# Substitutions in a minibinder against a Lewinellaceae ester cyclase

The target was an ester cyclase from Lewinellaceae.

Target sequence: MKSLFILSALFAALSFSTLQAQEKDAGKIVTHYFAWVDAGNLDAVGELLTDDFTVSAPFSPSVTINKMGWKGVGESFKTAFPDMHHEIVDWFASGNKVAVRGVFTGTNTGSMMGNPPSNNKSEVPLTAIFELDGKGKIRSLDIKFDMKNFEAQLMAAPDAGKTNN

Starting binder sequence: MSEFERKMLIIALVTSLAEEAKANPEPIKIVKSDGEEYDIRIIEAEDDDGEERPYALVRVDGRRYLAKLNDEGVVLAVEPLPPEG

Modelled complex:
């Protein structure tokens, strides 16, 4: 009885320590993902994604986008918003899932989809659910943000785009 | 769907399928979960400088678009085309 109790307590302590290490690794994965997206390092982003990666985004409600398609979106965003940044407000992990609450910021100083820059600033809250593969890569991503709000910020009248500083 | 949203979707779809579309003489069709279809075909066309370049001809929700690609297959611009006939 005493020996079985001690062995069970030791096993529970080891399991708890392993779980904490896995959750910290998950946080590093999503932090690196956004850092490389912000840097426009799409090769580094691609190395974090599995070959069968899929993403769901507000502009693709009826179709899934593959790895190459998502890198193309990232290239387009970095061209349009050279100063873009994804701020992670908070996150949590459970099993192979990581939920992120964040904010995209950027100034449209580059060409966007063939249109000249608007010079408007964007600040767009987002949520994202990452599914990890257990080998340090991202298998899927589900991103939600208000597309109408984002579009309205981009299309604001030219004098509305000025900053205080 | 706004024009802005369609163009973003087109960037993602064209980049996803450009290599497959180049290898296929027929348009690639994508069936949406609601049963509507998109199609994508790579064409060669002359740009303003007279050089032949790959473009993607895309149909989304009954509207046609021409997507300009760079040498790496990245979509640089998406322009609507007039309605057919």
């Amino acid at each position: 009885m005493k020996s079985l109790f001690i062995l069970s307590a030791l096993f529970a302590a080891l399991s708890f320590s392993t779980l904490q290490a896995q959750e910290k690794d998950a946080g590093k994965i999503v932090t690196h993902y956004f850092a490389w997206v912000d840097a426009g390092n799409l090769d580094a982003v691609g190395e974090l994604l599995t070959d069968d990666f899929t993403v769901s985004a507000p502009f693709s409600p009826s179709v899934t986008i593959n790895k190459m398609g998502w890198k193309g979106v990232g290239e387009s965003f970095k061209t349009a918003f050279p100063d873009m940044h994804h701020e992670i407000v908070d996150w949590f992990a459970s099993g192979n899932k990581v939920a992120v609450r964040g904010v995209f910021t950027g100034t449209n100083t580059g060409s966007m989809m063939g249109n000249p820059p608007s010079n408007n600033k964007s600040e767009v809250p987002l949520t994202a659910i990452f599914e990890l593969d257990g080998k340090g890569k991202i298998r899927s991503l589900d991103i939600k943000f208000d597309m109408k709000n984002f579009e309205a910020q981009l299309m604001a009248a030219p004098d509305a785009g000025k900053t205080n500083n | 769907m706004s024009e802005f949203e369609r163009k973003m979707l087109i960037i993602a779809l064209v980049t996803s399928l450009a290599e497959e579309a180049k290898a296929n003489p027929e348009p690639i069709k994508i069936v949406k979960s609601d049963g509507e279809e998109y199609d994508i075909r790579i064409i060669e066309a002359e740009d303003d400088d007279g050089e032949e370049r790959p473009y993607a001809l895309v149909r989304v929700d009954g509207r046609r678009y021409l997507a300009k690609l760079n040498d790496e297959g990245v979509v640089l611009a998406v322009e609507p085309l007039p309605p057919e006939g």

All structures and effects on binding were predicted by computation, and none was measured.

## Leu9Phe + Thr15Leu

In the binder's first helix, Leu9 rested against target Ser60, and Thr15 against target Gly72. The Leu9Phe + Thr15Leu variant's predicted affinity sank below that of the starting sequence, which remained the parent. No reliable bound structure emerged, so crowding by the larger side chains was only a guess.

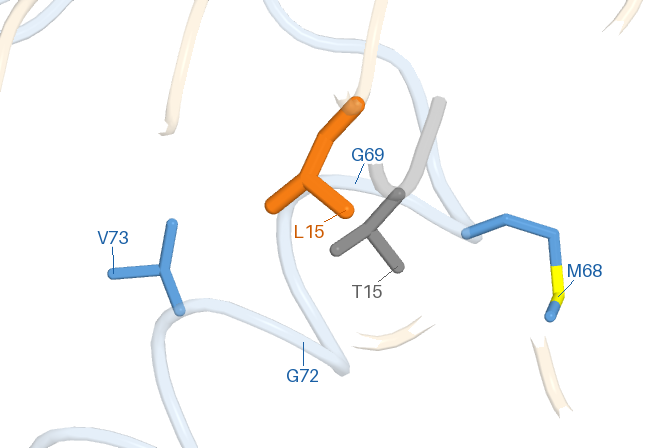
Thr15Leu, with the old side chain gray, the new one orange, and target Met68, Gly69, Gly72 and Val73 blue. Each close-up shows one of several predicted models, with close polar atoms joined by dashes; the text follows the consensus of the predictions, so the two can differ.

## Leu13Asp + Thr15Leu

Thr15Leu, opposite target Gly72, was next paired with aspartate at binder Leu13, which had grazed target Val63. The computed effect on binding was unfavorable. Again the binder could not be placed reliably, casting suspicion on the shared leucine.

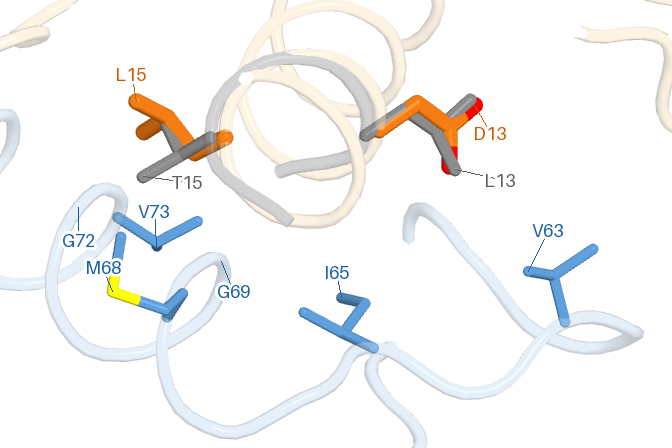
Leu13Asp + Thr15Leu near target Val63, Ile65, Met68 and Gly72.

## Thr15Ile + Val78Tyr

Binder Thr15 lay on target Gly72, while Val78, in the binder's fifth strand, shared a backbone hydrogen bond with target Met113. With Thr15Ile + Val78Tyr, predicted binding deteriorated sharply. The pose was uncertain, and either enlargement could have been responsible.

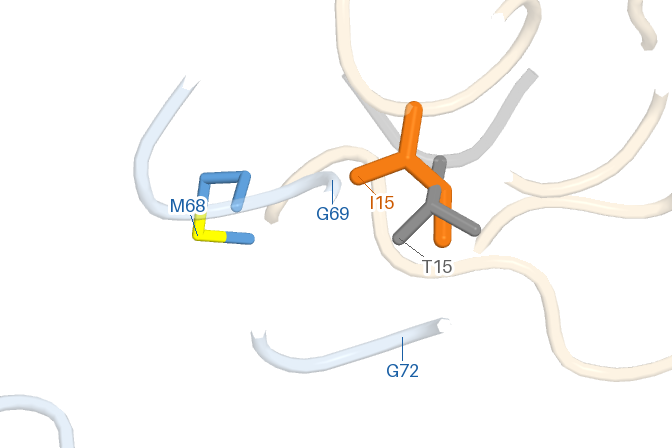
Thr15Ile beside target Met68, Gly69 and Gly72.

## Ser16Gln + Tyr38Leu

The binder's helical Ser16 scarcely reached target Asn66, Met68 and Gly69, and its second-strand Tyr38 brushed target Val63. The expected effect of Ser16Gln + Tyr38Leu on affinity was strongly beneficial, and this design became the parent sequence.

Gln16 hydrogen-bonded to the backbone of target Thr64 and Asn66 and settled against Asn66 and Met68, while binder Leu38 stayed peripheral. The longer amide side chain plausibly bridged a gap to the target loop, although neither substitution was tested alone.

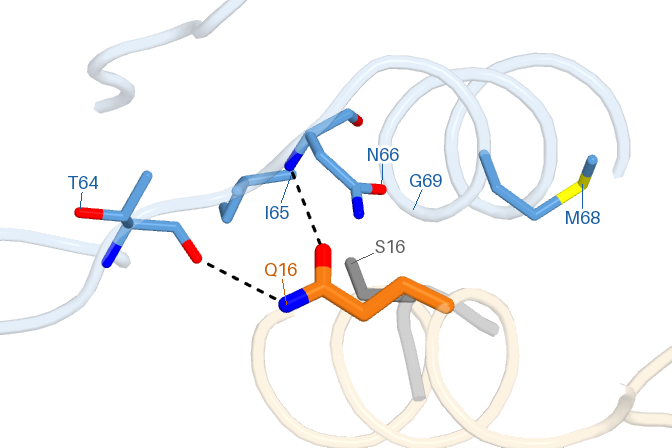
Ser16Gln with target Thr64, Ile65, Asn66 and Met68.

## Gln16Leu + Val74Lys

This design replaced the hydrogen-bonding Gln16 and the binder's Val74, a loop residue touching target Glu75. Its predicted affinity fell far below the parent's, with no dependable pose. Leucine's side chain cannot hydrogen-bond, which may have outweighed any attraction between the lysine and the glutamate.

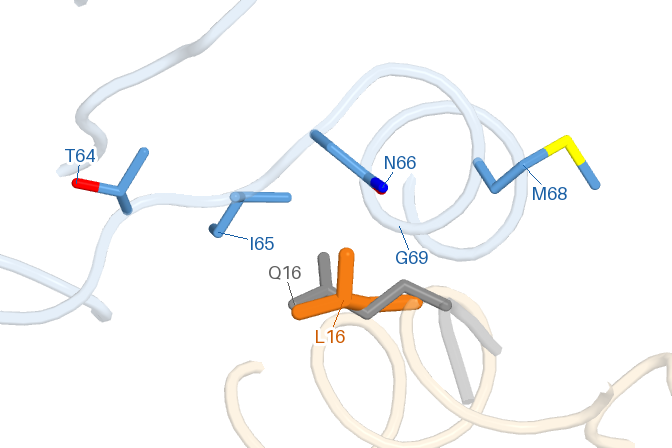
Gln16Leu with target Thr64, Asn66 and Met68.

## Ser2Ala + Lys7Val

Near the binder's N terminus, Ser2 lightly touched target Glu151, and the helical Lys7 leaned on target Met113. Ser2Ala + Lys7Val was evaluated for binding, and the prediction was very unfavorable. The binder shifted, and neither new residue held a consistent contact. The original side chains may have helped position this end of the helix.

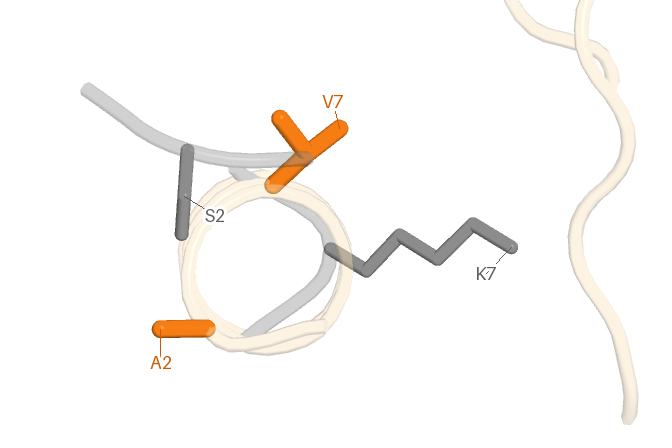
Ser2Ala + Lys7Val, with the old binder overlaid on the new pose and no target residue near enough to draw.

## Ile11Val + Gln16Ser

The binder's helical Ile11 touched target Ser76 and Met113, and Gln16 bonded to target Thr64 and Asn66. With both shortened, modelled binding deteriorated. Val11 met target Val73 and Met113, while Ser16 still bonded to target Asn66 but lacked glutamine's packing. Lost reach at position 16 was one plausible cause.

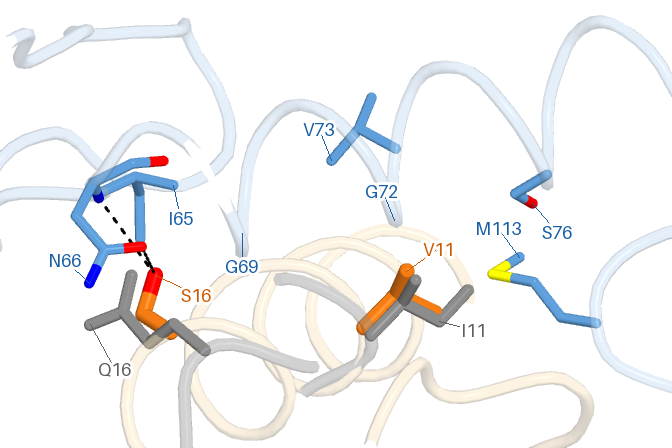
Ile11Val + Gln16Ser with target Asn66, Val73, Ser76 and Met113.

## Phe4Leu + Gln16Ser

Phe4, early in the binder helix, nestled among target Met112, Met113, Met147, Phe150, Glu151 and Leu154, while Gln16 held the target loop around Asn66. The predicted effect of Phe4Leu + Gln16Ser on affinity was severely detrimental. Ser16 bonded as before, but Leu4 no longer reached target Met112 or Leu154, suggesting that it underfilled this largely hydrophobic pocket.

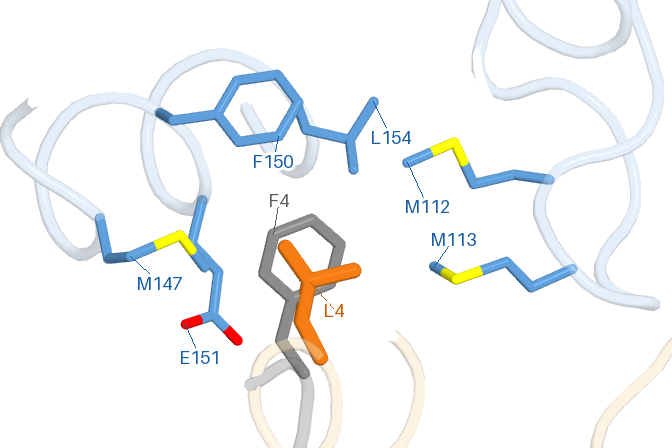
Phe4Leu among target Met112, Met113, Met147, Phe150 and Leu154.

## Ile11Tyr + Leu76Phe

Aromatics replaced binder Ile11, beside target Ser76 and Met113, and fifth-strand Leu76, whose backbone bonded to target Gly114. The variant's computed affinity dropped far below the parent's. Tyr11 kept the same partners, while Phe76 lost the hydrogen bond and made only glancing contact. The added bulk may have disturbed the fit around target Met113.

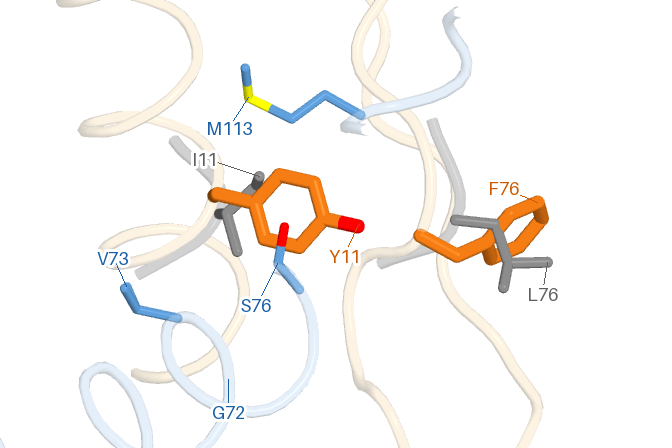
Ile11Tyr + Leu76Phe with target Gly72, Val73, Ser76 and Met113.

## Ile11Val + Lys32Phe

Binder Ile11 contacted target Ser76 and Met113, and Lys32, in the binder's first strand, lay along target Ser62 and Val63. The binding prediction for Ile11Val + Lys32Phe was favorable, and both substitutions joined the parent sequence.

Val11 retained target Met113, and Phe32 kept lysine's partners. Binder Ser2 gained a hydrogen bond to target Glu151, while Gln16 lost its bond to target Thr64. A ring may have suited the nonpolar target Val63 better than a flexible, charged chain, though its contribution was not isolated.

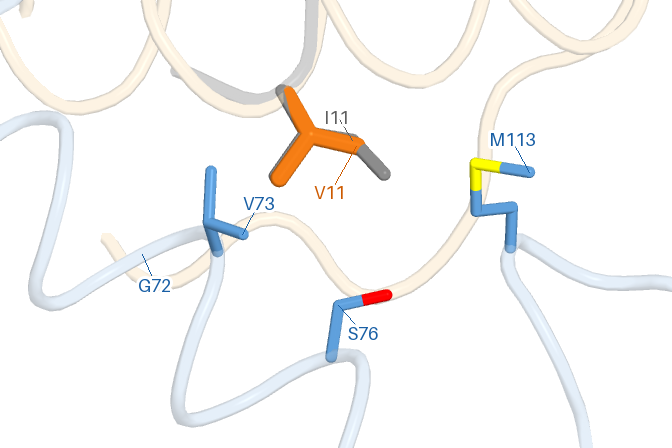
Ile11Val with target Gly72, Val73, Ser76 and Met113.

## Phe4Val + Leu9Tyr

Binder Phe4 filled the methionine-rich pocket, and Leu9 touched target Ser60. For Phe4Val + Leu9Tyr, predicted binding weakened. Tyr9 stayed on target Ser60, but Val4 reached only target Glu151, and binder Ser33 lost its bonds to target Ser62. The vacated pocket seemed the likeliest cause.

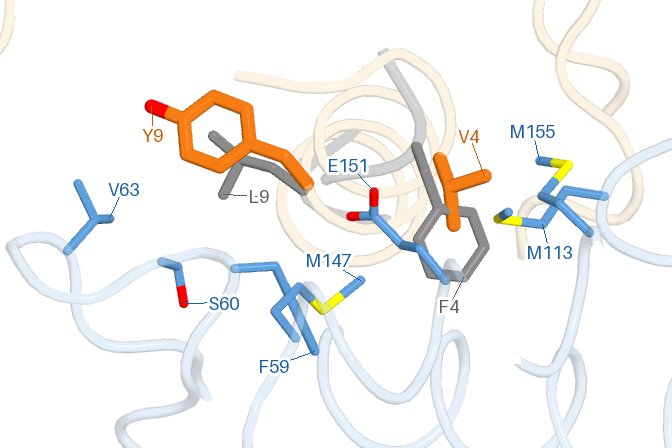
Phe4Val + Leu9Tyr with target Ser60, Met113, Met147 and Glu151.

## Ala12His + Thr15Tyr

On the binder helix, Ala12 sat against target Ile65, and Thr15 against target Met68 and Gly72. The expected effect of Ala12His + Thr15Tyr on affinity was highly detrimental. No convincing complex emerged, perhaps because two rings could not fit where the helices approached closely.

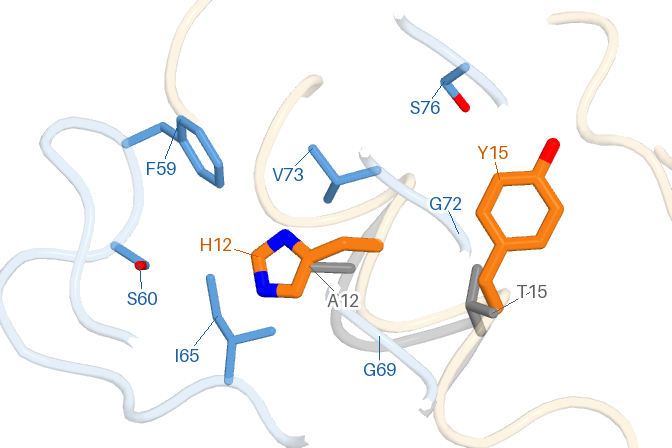
Ala12His + Thr15Tyr facing target Ile65, Gly69, Gly72 and Val73.

## Phe32Leu + Leu76Ser

Binder Phe32 covered target Ser62 and Val63, and Leu76 bonded through its backbone to target Gly114. The Phe32Leu + Leu76Ser variant's predicted affinity stayed about level, and the parent sequence was kept. Both new residues only skimmed the target, and the bonds to target Ser62 disappeared. Extra helix packing and a restored bond from Gln16 to target Thr64 may have compensated.

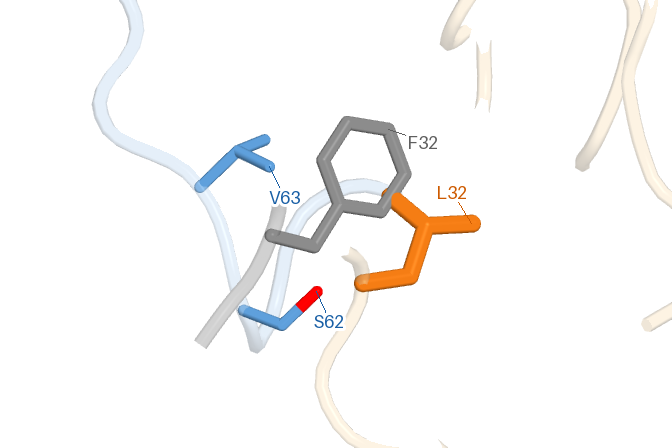
Phe32Leu beside target Ser62 and Val63.

## Val11Asp + Ala12Met

Binder Val11 touched target Met113, and its neighbour Ala12 touched target Ile65. The computed verdict on binding for Val11Asp + Ala12Met was strongly unfavorable. Asp11 hydrogen-bonded to target Ser76 and Met12 reached target Phe59, Ile65 and Val73, but the bonds to target Ser62 were lost. Partly burying a charge, or wedging in a methionine, probably cost more than the new contacts returned.

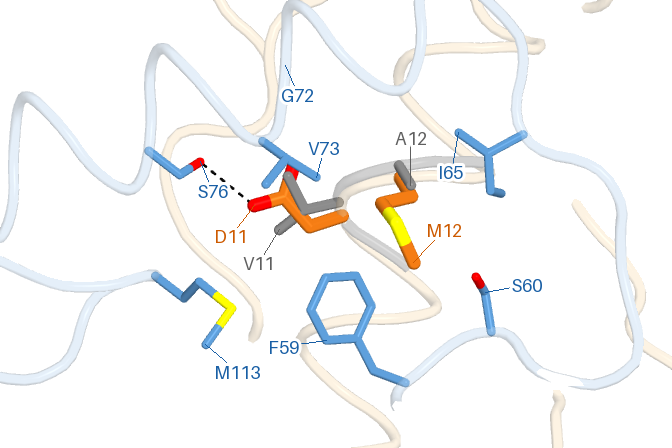
Val11Asp + Ala12Met with target Phe59, Ile65, Val73, Ser76 and Met113.

## Phe4His + Thr15Met

This design changed binder Phe4, in the hydrophobic pocket, and Thr15, against target Met68 and Gly72. Modelled binding deteriorated greatly. Met15 kept threonine's partners, whereas His4 retained only target Met112. A smaller, polar ring was apparently a poor replacement for phenylalanine, though Met15 may also have contributed.

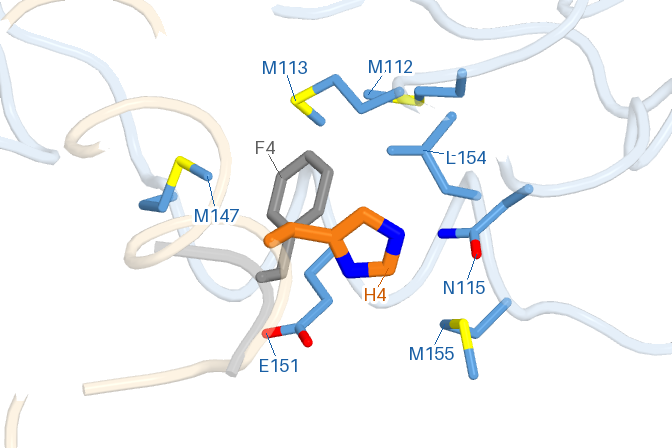
Phe4His with target Met112, Met113, Met147 and Leu154.

## Ala12Val + Ser33Thr

Binder Ala12 met target Ile65, and the loop residue Ser33 bonded to the backbone of target Ser62. The predicted effect of Ala12Val + Ser33Thr on affinity was detrimental. Val12 kept its partner, but Thr33 disengaged, and binder Phe32 and Asp34 also let go of target Ser62. Branching at either site may have displaced the loop.

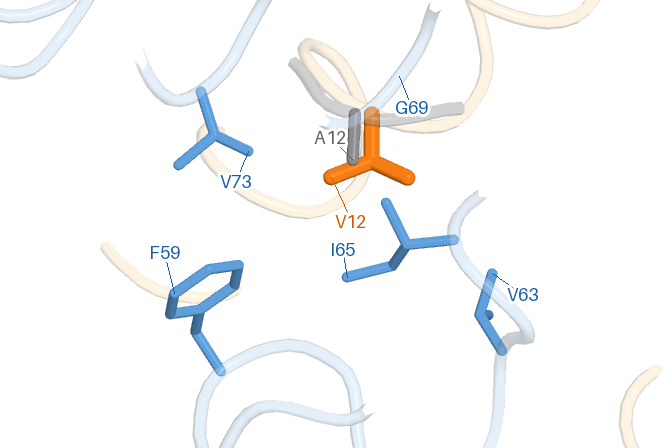
Ala12Val with target Phe59, Val63, Ile65 and Val73.

## Asp34Tyr + Leu76Trp

The binder's loop residue Asp34 hydrogen-bonded to target Ser62, and Leu76 to target Gly114. The Asp34Tyr + Leu76Trp variant's expected affinity roughly matched the parent's, and neither substitution was kept. Tyr34 touched target Ser62 without bonding, Ser33 lost its bonds there, and Trp76 made little contact. Both substituted sites seemed peripheral enough to accept large rings.

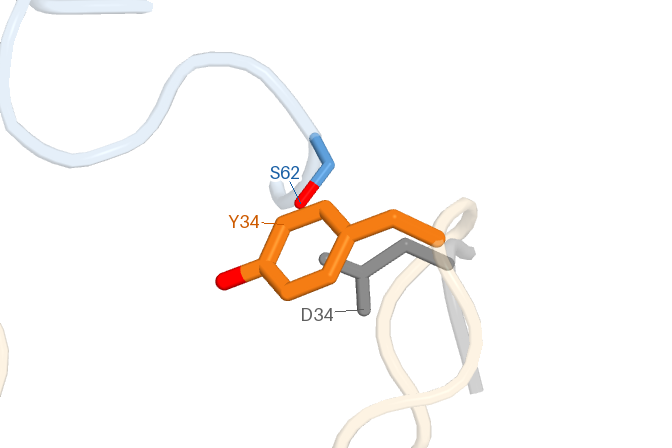
Asp34Tyr beside target Ser62.

## Leu17Asn + Val74Ile

The binder's helical Leu17 had no lasting target contact, while Val74 touched target Glu75. Leu17Asn + Val74Ile was evaluated for binding, and the prediction was favorable, so both were kept. Asn17 remained off the interface, whereas Ile74 reached target Lys71 as well as Glu75. Its extra carbon probably improved packing on their aliphatic portions, and the contacts offered no explanation for any effect of Asn17.

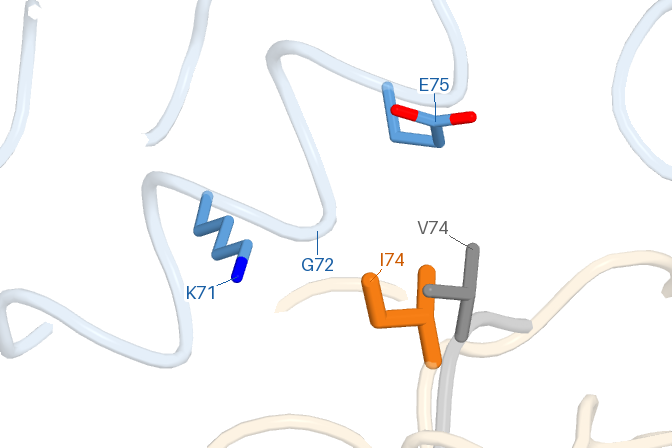
Val74Ile with target Lys71, Gly72 and Glu75.

## Ile11Val + Ser16Gln + Leu17Asn + Lys32Phe + Tyr38Leu + Val74Ile

The best-ranked design carried these substitutions and was predicted to bind far better than the start, with a confidently modelled interface.

Final binder sequence: MSEFERKMLIVALVTQNAEEAKANPEPIKIVFSDGEELDIRIIEAEDDDGEERPYALVRVDGRRYLAKLNDEGIVLAVEPLPPEG

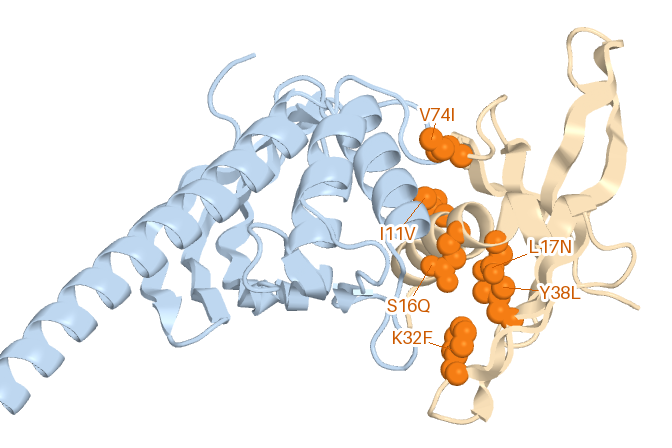
The final complex, with the target pale blue, the binder pale orange and side chains that differ from the start as orange spheres.

For this target, the predictions favored a binder helix anchored by Phe4 in the methionine-rich pocket, with Met8 against target Phe59, Val73, Phe77 and Met113. Further along, they favored valine or isoleucine at 11, compact Ala12 and Thr15, and Gln16 reaching the backbone of target Asn66. At the edges, the best design placed hydrophobic Phe32 on target Ser62 and Val63, and Ile74 on target Lys71 and Glu75. Binder positions 34 and 76 appeared more tolerant.

Because substitutions came in pairs, individual preferences remained inferences. With that caveat, the predictions argued against smaller or polar residues at binder position 4, aspartate or tyrosine at 11, added bulk at 12 or 15, and a short or nonpolar side chain at 16.